The target was bacterial alkyl hydroperoxide reductase C.

Target sequence: MPLQLGQPAPDFTLKSTKGKISLSDYKGKWVVLFTHPADFTPICSTEVPEFARRSNEFEKLNAQLIGASVDSVFSHIAWIKDLEKSTGVKIDYPIVADINKELAKKYQVYDEESGLTYRGVFIIDPEGKLQYALYHPMQMGRSVEEILRVLKALQTGGLTPAEWKPGEPLLEEPKTEI

Starting binder sequence: HVDAEKPSYRDVMELEKELQEKDNGAAEAEIEAFAKVKAEFNKKREAGASEEELMRLLREMYRMLEEALEIIANQ

A model of the two together, with the target as the first chain:
């Protein structure tokens, strides 16, 4: 099924650091799914703790963080322990072990040449519909602040102007006719 | 067929995939040891380690995965 905004996000059922999970288990919540190229690498090691530092903000927005890479669940568990030790940040959101590249291919982040993923971010609404997709190349770390801004914008349900920041006015909708 | 003396990173990932699919808890210590070597490989690759050093770590990872799978298969 092609990846398309406003359509059902591709489902999956995969092992994670929190046991086997399905995307559909999170209906009723927003989901912020992000992929990283590989465990134990410099940029990824800055991003995973940063999402965790901001996890309370996602929780207050009724949003579940889910990480993913093509590494095994064994790699993820060891990596989380290493990151928690080095940063002092608890990493409590699930990180999916996409060993078959199923998620990576469905979300169009799989790089055949490297066998790894690009840095994707996907925001899925409580009905399970894909509402945002962002793709960064492997050398470009992501802004968690921007992801939070986009999530808040989506949750307004309204028209956000260029450079909108949370708390600023929405654009007026056209009058309803007929 | 994989040359265990010169495994590629993809060869290691394919064996790690097989391990995750077949794991039954019998090789927990071997899996933990493998994960530590994987961490070392990734850190050294990012630090620009020599091809010889990276190949040494790939061989070690491959051997550890084969051992873990053999333990699992013998349960």
């Amino acid at each position: 099924m092609p990846l398309q905004l406003g359509q059902p996000a591709p489902d999956f059922t995969l092992k994670s650091t929190k046991g086997k999970i399905s995307l559909s288990d999170y209906k009723g919540k927003w989901v912020v799914l992000f992929t990283h190229p590989a465990d134990f690498t410099p940029i990824c090691s800055t991003e995973v703790p940063e999402f965790a530092r901001r996890s309370n903000e996602f929780e207050k927005l009724n949003a579940q963080l889910i990480g993913a890479s093509v590494d095994s669940v064994f790699s993820h568990i060891a990596w989380i322990k290493d990151l928690e030790k080095s940063t002092g940040v608890k990493i409590d959101y699930p990180i999916v072990a996409d060993i078959n590249k199923e998620l990576a291919k469905k979300y169009q982040v799989y790089d055949e040449e490297s066998g790894l993923t690009y840095r994707g971010v996907f925001i899925i609404d409580p009905e399970g519909k894909l509402q945002y997709a962002l793709y960064h190349p492997m050398q470009m770390g992501r802004s968690v602040e921007e992801i939070l801004r986009v999530l808040k914008a989506l949750q307004t349900g309204g028209l956000t102007p260029a450079e909108w920041k949370p708390g600023e006015p929405l654009l007026e909708e056209p009058k309803t006719e007929i | 067929h994989v040359d265990a003396e010169k495994p590629s990173y993809r060869d290691v990932m394919e064996l790690e995939k097989e391990l995750q699919e077949k794991d039954n808890g019998a090789a927990e210590a071997e899996i933990e040891a493998f994960a530590k070597v994987k961490a070392e490989f990734n850190k050294k690759r990012e630090a620009g380690a020599s091809e010889e050093e990276l190949m040494r770590l790939l061989r070690e990872m491959y051997r550890m995965l084969e051992e873990a799978l053999e333990i699992i298969a013998n349960q």

All structures and binding effects described here, however plausible, were computed rather than measured.

## Threonine at position 31

The first variant carried threonine in place of Ile31, in the binder's second helix. The starting design had no reliable placement on the target, so no contacts could be assigned to the isoleucine. The mutation did essentially nothing to predicted binding, and the starting design remained the parent sequence. With the smaller, more polar side chain, the placement was still uncertain.

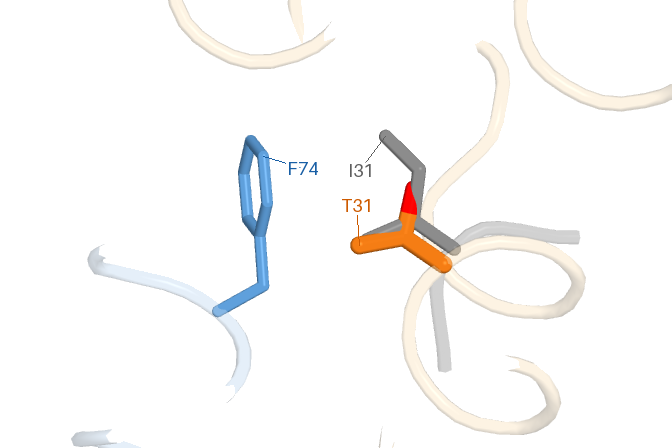
Threonine (orange) in place of binder Ile31 (gray), with target Phe74 (blue). Only one of the repeated predictions is pictured each time, with dashes for its possible hydrogen bonds; a bond that most other predictions lack is treated as absent in the text.

## Lysine at position 19

Lysine in place of Leu19 put a positive charge at a hydrophobic position of the first helix whose partners were unknown. If tested, this variant would be expected to come out behind the parent sequence. Losing a nonpolar side chain may have been costly, but there was no dependable complex in which to check this.

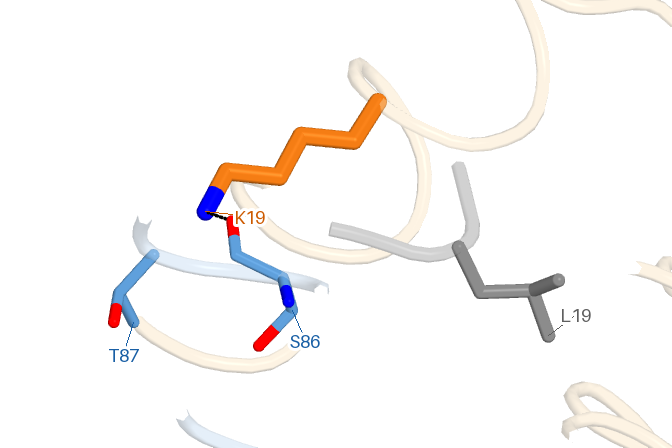
Lysine in place of binder Leu19, with the old binder laid onto the new pose and target Ser86 and Thr87 shown.

## Arginine at position 16

Arginine in place of Glu16 reversed the charge of another first-helix residue without assignable contacts. When it was introduced, the complex was predicted to be weaker. The binder's position stayed unresolved, so the loss could not be traced to any particular repulsion.

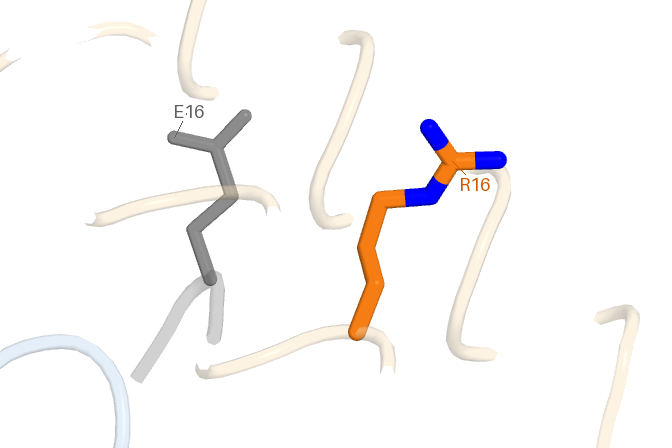
Arginine in place of binder Glu16, with the old binder laid onto the new pose and no target residue near enough to draw.

## Phenylalanine at position 16

Phenylalanine in place of Glu16 exchanged the same carboxylate for an aromatic ring. This left the design a weaker binder in the prediction, again without a settled orientation. Since two quite different replacements had both fallen behind, the glutamate itself may have offered something useful.

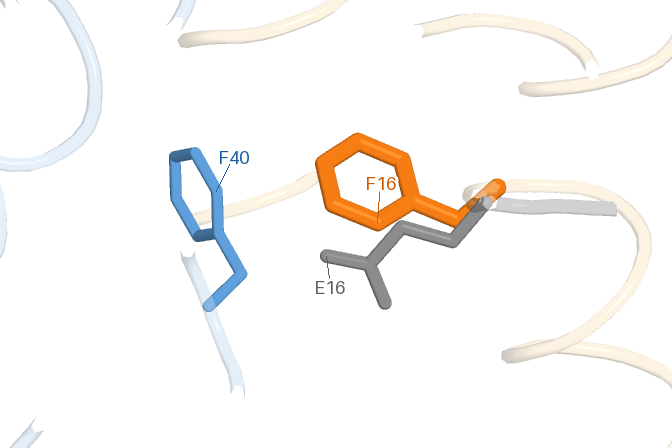
Phenylalanine in place of binder Glu16, with the old binder laid onto the new pose and target Phe40 shown.

## Leucine at position 20

Leucine in place of Gln20 removed an amide, of as yet undefined role, from late in the first helix. Its computed effect was to reduce binding relative to the parent sequence. Leucine's side chain cannot form hydrogen bonds, which was a possible cause, although no trustworthy contacts were available to support it.

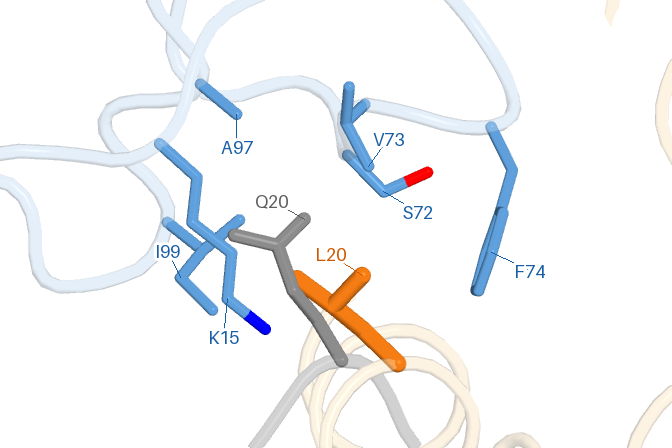
Leucine in place of binder Gln20, with target Lys15, Ser72, Val73 and Phe74.

## Glutamine at position 46

Glutamine in place of Glu46 neutralized a second-helix residue with no established partner while roughly preserving its shape. In a test, this variant would be expected to finish level with the parent sequence, and it was not retained. Removing this charge was not enough to define a binding mode.

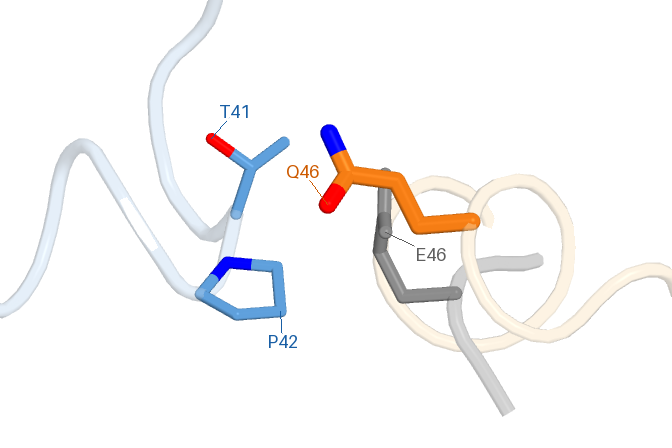
Glutamine in place of binder Glu46, with target Thr41 and Pro42.

## Methionine at position 17

Methionine in place of Lys17, whose contacts were likewise undetermined, kept a long, flexible side chain on the first helix but removed its charge. With this mutation the modelled complex was about as tight as before, and the parent sequence was unchanged. The binder still had no clear position on the target.

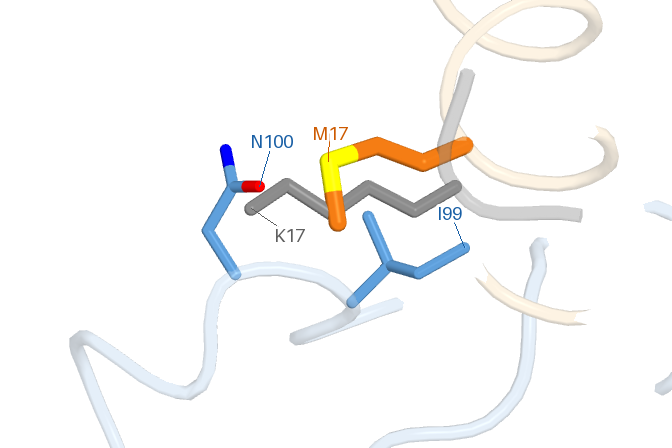
Methionine in place of binder Lys17, with target Ile99 and Asn100.

## Methionine at position 20

Methionine in place of Gln20 offered a similar reach without the amide. It made the design a weaker predicted binder. No contacts could be read with confidence, but the result suggested that length alone did not substitute for glutamine's polar end.

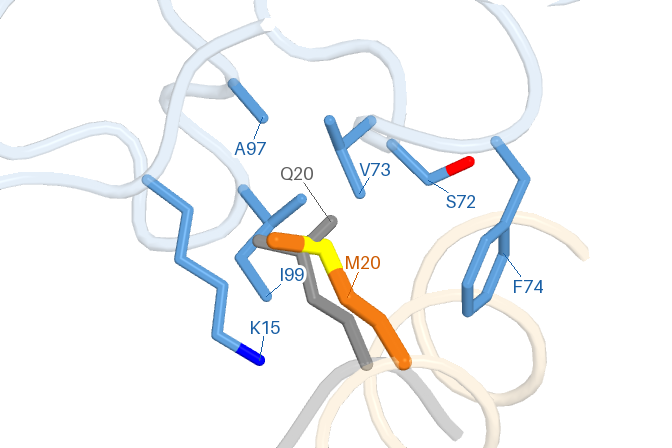
Methionine in place of binder Gln20, with target Lys15, Ser72, Val73 and Phe74.

## Asparagine at position 20

Asparagine in place of Gln20 kept the amide on a side chain shorter by one methylene. The predicted effect was a reduction in binding. The geometry of the complex remained doubtful, though one reading was that the amide was useful only at glutamine's distance from the backbone.

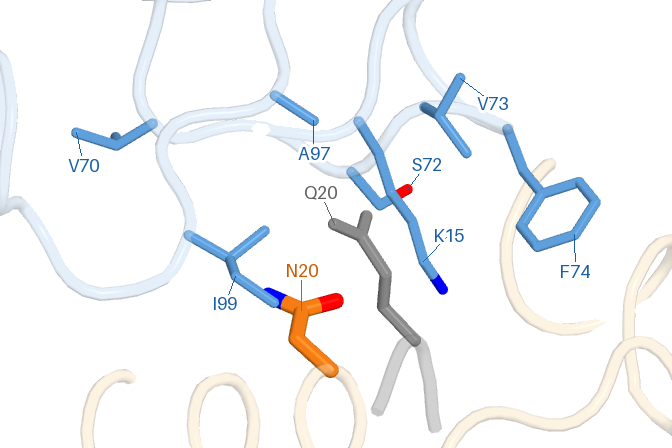
Asparagine in place of binder Gln20, with target Lys15, Val70, Ser72, Val73 and Phe74.

## Arginine at position 42

Arginine in place of Asn42 put a long, positively charged side chain at a second-helix position whose surroundings were not yet defined. If tested, it would be expected to trail the parent sequence. Either bulk or charge could have been responsible, and the uncertain complex did not distinguish them.

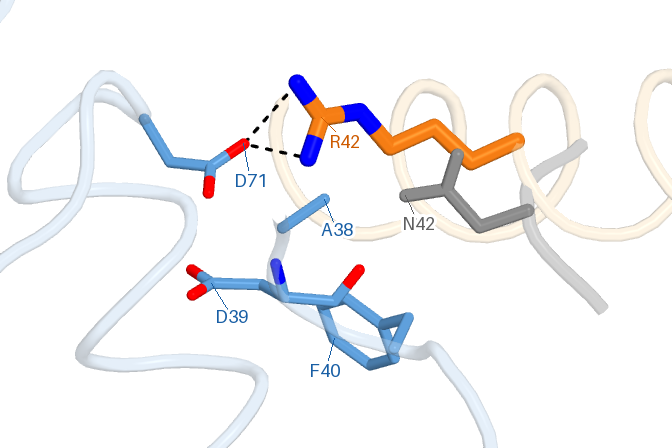
Arginine in place of binder Asn42, with target Ala38, Asp39, Phe40 and Asp71.

## Histidine at position 20

Histidine in place of Gln20 retained hydrogen-bonding groups but held them in a rigid ring. When it was introduced, the computed complex was weaker and still poorly defined. Polarity alone therefore seemed insufficient at this position.

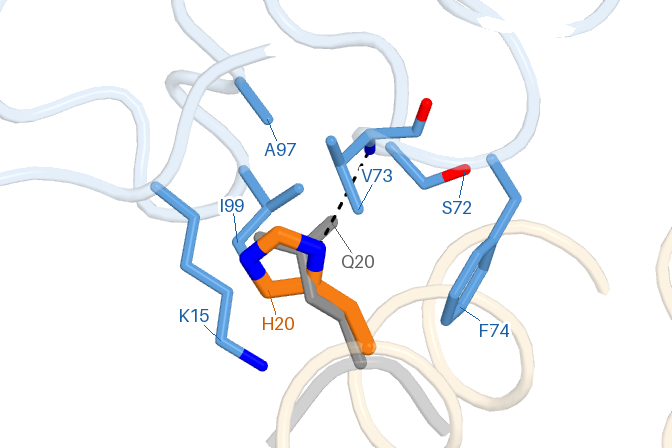
Histidine in place of binder Gln20, with target Lys15, Ser72, Val73 and Phe74.

## Leucine at position 17

Leucine in place of Lys17 substituted a branched hydrocarbon for a charged residue with no known partners. The mutation left the design a stronger predicted binder, and this variant became the parent sequence.

The binder now had a well-defined position, with Leu17 resting against target Ile99. An aliphatic side chain suits such a neighbour, since the two can shield each other from water without burying a charge. Methionine had also removed the charge but brought no benefit, so leucine's compact, branched shape probably mattered as well.

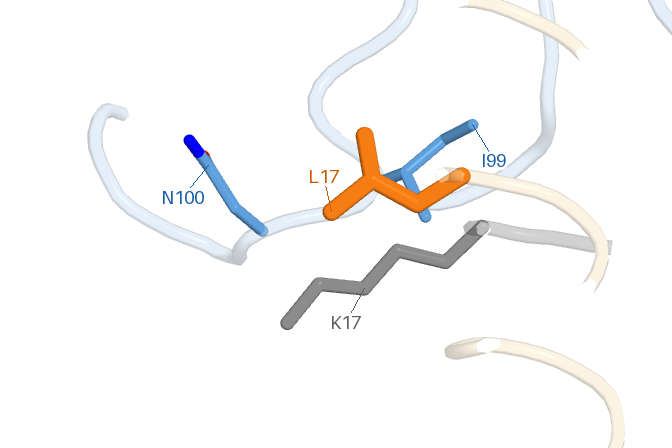
Leucine in place of binder Lys17, with target Ile99 and Asn100.

## Leucine at position 16

Leucine in place of Glu16 was made in the parent sequence carrying Leu17. There, the glutamate lay against target Ser72 and formed a hydrogen bond with it. The effect on predicted binding was a large reduction, and Glu16 was kept.

The variant could no longer be placed reliably on the target. Arginine, phenylalanine and leucine had now all been unfavourable here, consistent with a need for a side chain that accepts a hydrogen bond from the serine hydroxyl and so helps to position the helix.

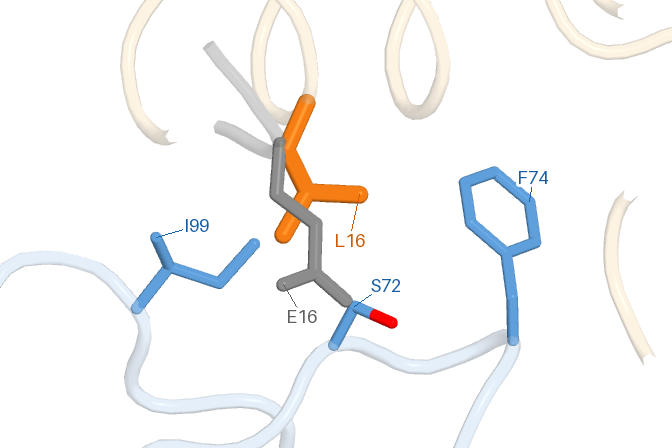
Leucine in place of binder Glu16, with target Ser72, Phe74 and Ile99.

## Leucine at position 35

Leucine in place of Ala35 enlarged a second-helix residue that only grazed target Phe74 and Ala78. If tested, this variant would be expected to come out far ahead of the parent sequence, and the mutation was carried forward alongside Leu17.

Leu35 packed against target Phe74 and Ser75, probably filling space beside the aromatic ring that a methyl group had left open. Contacts also shifted elsewhere. In the first helix, Tyr9 reached target Leu116, while Glu16 gained a hydrogen bond to the backbone of target Ser72 and contact with Ile99. In the second, Asn42 lost its hydrogen bond to target Asp71, and Lys43 and Glu46 parted from target Phe40 and Thr41, respectively. The gains apparently more than paid for these losses.

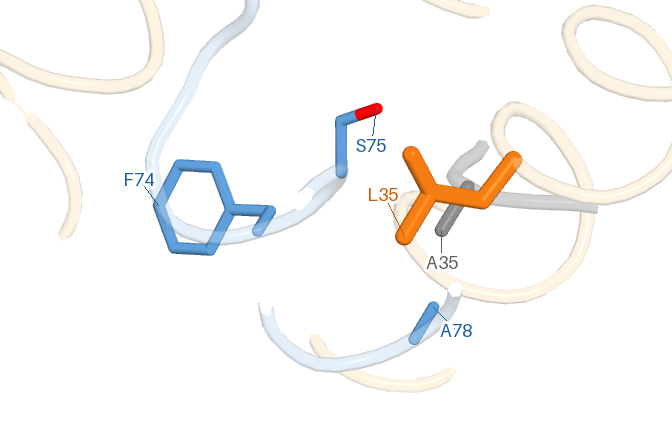
Leucine in place of binder Ala35, with target Phe74, Ser75 and Ala78.

## Phenylalanine at position 46

Phenylalanine in place of Glu46 introduced a ring where the glutamate had leaned on target Pro42. With this mutation the modelled complex was tighter, and Phe46 joined Leu17 and Leu35 in the parent sequence.

The ring kept the contact with Pro42 and extended to target Thr41 and Leu116. Elsewhere, binder Glu14 formed a salt bridge with target Lys101 and binder Asn42 met target Phe40, although binder Glu16 came close to the like charge of target Asp71. Glutamine at position 46 had made little difference, albeit in the starting design, so the benefit more likely came from covering a largely nonpolar patch than from removing the charge.

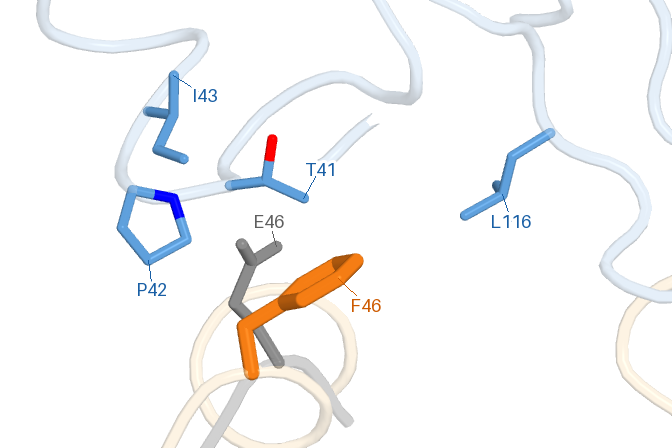
Phenylalanine in place of binder Glu46, with target Thr41, Pro42, Ile43 and Leu116.

## Tyrosine at position 45

Tyrosine in place of Arg45 introduced a ring at the adjacent position, where the arginine lay against target Leu116. This left the design a much weaker binder in the prediction, and the arginine was retained.

Tyr45 made no persistent contact with the target. Binder Gln20 gained contact with target Phe74, and binder Glu16 was no longer close to target Asp71, but these changes did not compensate. Arginine's flexible aliphatic stem could presumably reach Leu116 in a way that a rigid ring could not, although that contact may not explain the full size of the loss.

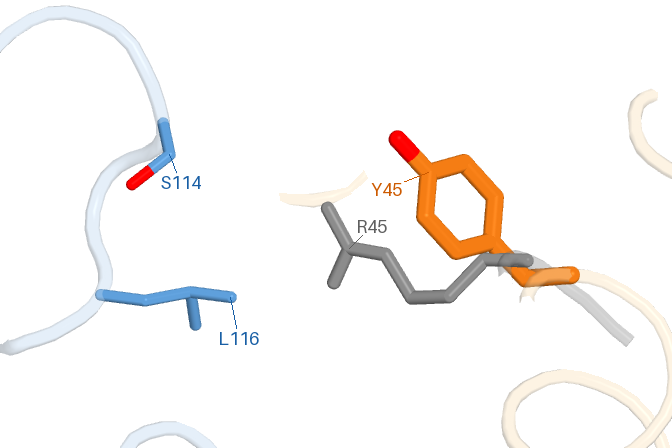
Tyrosine in place of binder Arg45, with target Ser114 and Leu116.

## Histidine at position 9

Histidine in place of Tyr9 put a smaller, more polar ring early in the first helix, where the tyrosine packed against target Leu116. Predicted binding was essentially unaffected, and the parent sequence stayed as it was.

His9 only brushed target Ser114 and Leu116, and the salt bridge from binder Glu14 to target Lys101 was lost. However, binder Arg45 gained a hydrogen bond to the backbone of Ser114, and the close approach of binder Glu16 to target Asp71 was relieved. These changes may have cancelled, or the tyrosine's packing may have contributed little.

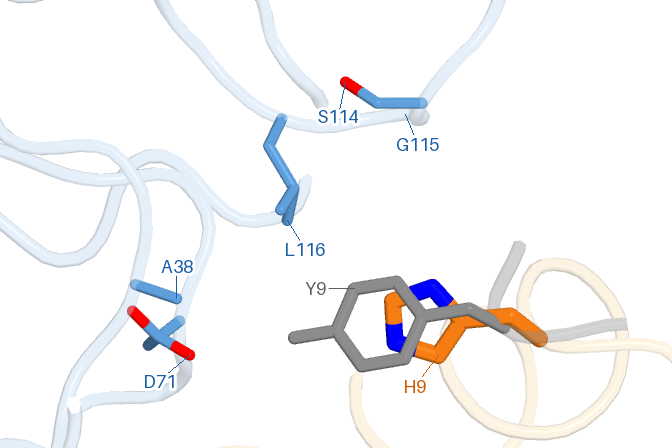
Histidine in place of binder Tyr9, with target Ser114, Gly115 and Leu116.

## Valine at position 20

Valine in place of Gln20 shortened a residue that, in the parent sequence, packed against target Lys15, Ser72 and Val73. The glutamine also formed a hydrogen bond to the backbone of Val73, while its own backbone bonded to Lys15. If tested, the variant would be expected to fall far behind the parent sequence, and it was not adopted.

Val20 touched only target Phe74. Binder Glu16 lost its bond to the backbone of target Ser72, and binder Glu14 its salt bridge to target Lys101. A new bond from binder Arg45 to the backbone of target Ser114 and the separation of Glu16 from target Asp71 did not offset this. Glutamine probably combined the reach, flexibility and hydrogen bonding that this site required, and valine, leucine, methionine, asparagine and histidine each lacked at least one of these. Valine's low helix propensity may have added to the cost.

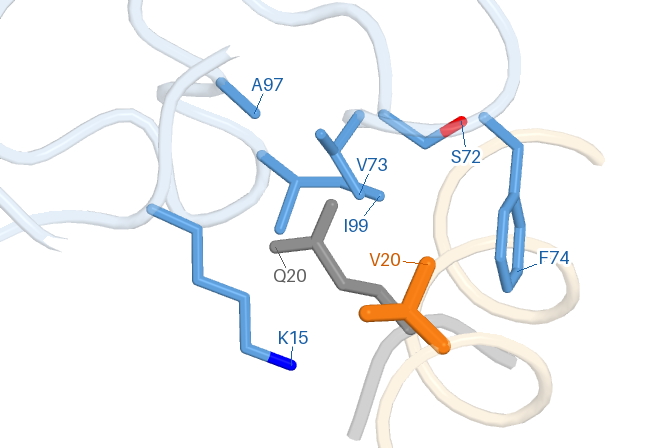
Valine in place of binder Gln20, with target Lys15, Ser72, Val73 and Phe74.

## The final design and the target's preferences

The best design carried leucine in place of Lys17, leucine in place of Ala35 and phenylalanine in place of Glu46. It was predicted to bind far better than the starting design, through a confidently modelled interface.

Final binder sequence: HVDAEKPSYRDVMELELELQEKDNGAAEAEIEAFLKVKAEFNKKRFAGASEEELMRLLREMYRMLEEALEIIANQ

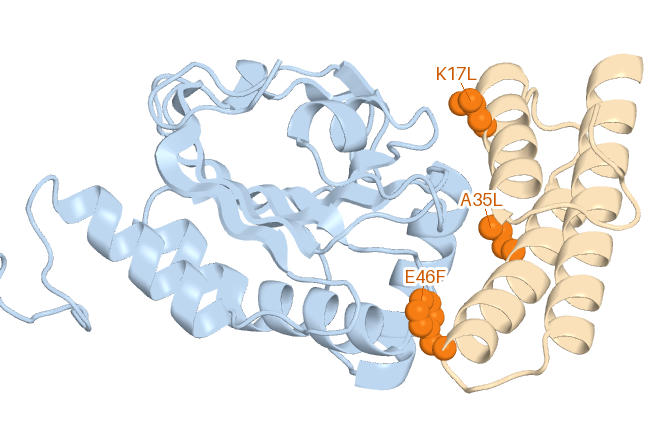
The whole final complex, with the target in pale blue, the binder in pale orange and the side chains that differ from the start as orange spheres.

The predictions favoured hydrophobic side chains at separate patches of the target: leucine at binder position 17 against Ile99 and Asn100, leucine at 35 against Phe74 and Ser75, and phenylalanine at 46 against Thr41, Pro42 and Leu116. Binder Leu19, Asp23 and Ile31 also lay against target Phe74.

They equally favoured keeping particular polar residues, above all binder Glu16 and Gln20 for their hydrogen bonds to target Ser72 and Val73, and binder Arg45 for its reach to target Leu116. The small amide of binder Asn42, bonded to the backbone of target Asp39, was preferred to arginine. Salt bridges joined binder Arg10, Glu14 and Lys38 to target Glu112, Lys101 and Asp71, respectively, though none was tested directly. Binder positions 9 and 31 each tolerated the one replacement tried.

The changes to avoid, according to the predictions, were replacing Glu16 or Gln20, placing a positive side chain at 19 or 42, and putting tyrosine at 45. Added hydrophobic surface was favoured where it fitted against nonpolar parts of the target and left the hydrogen bonds around Ser72 and Val73 intact.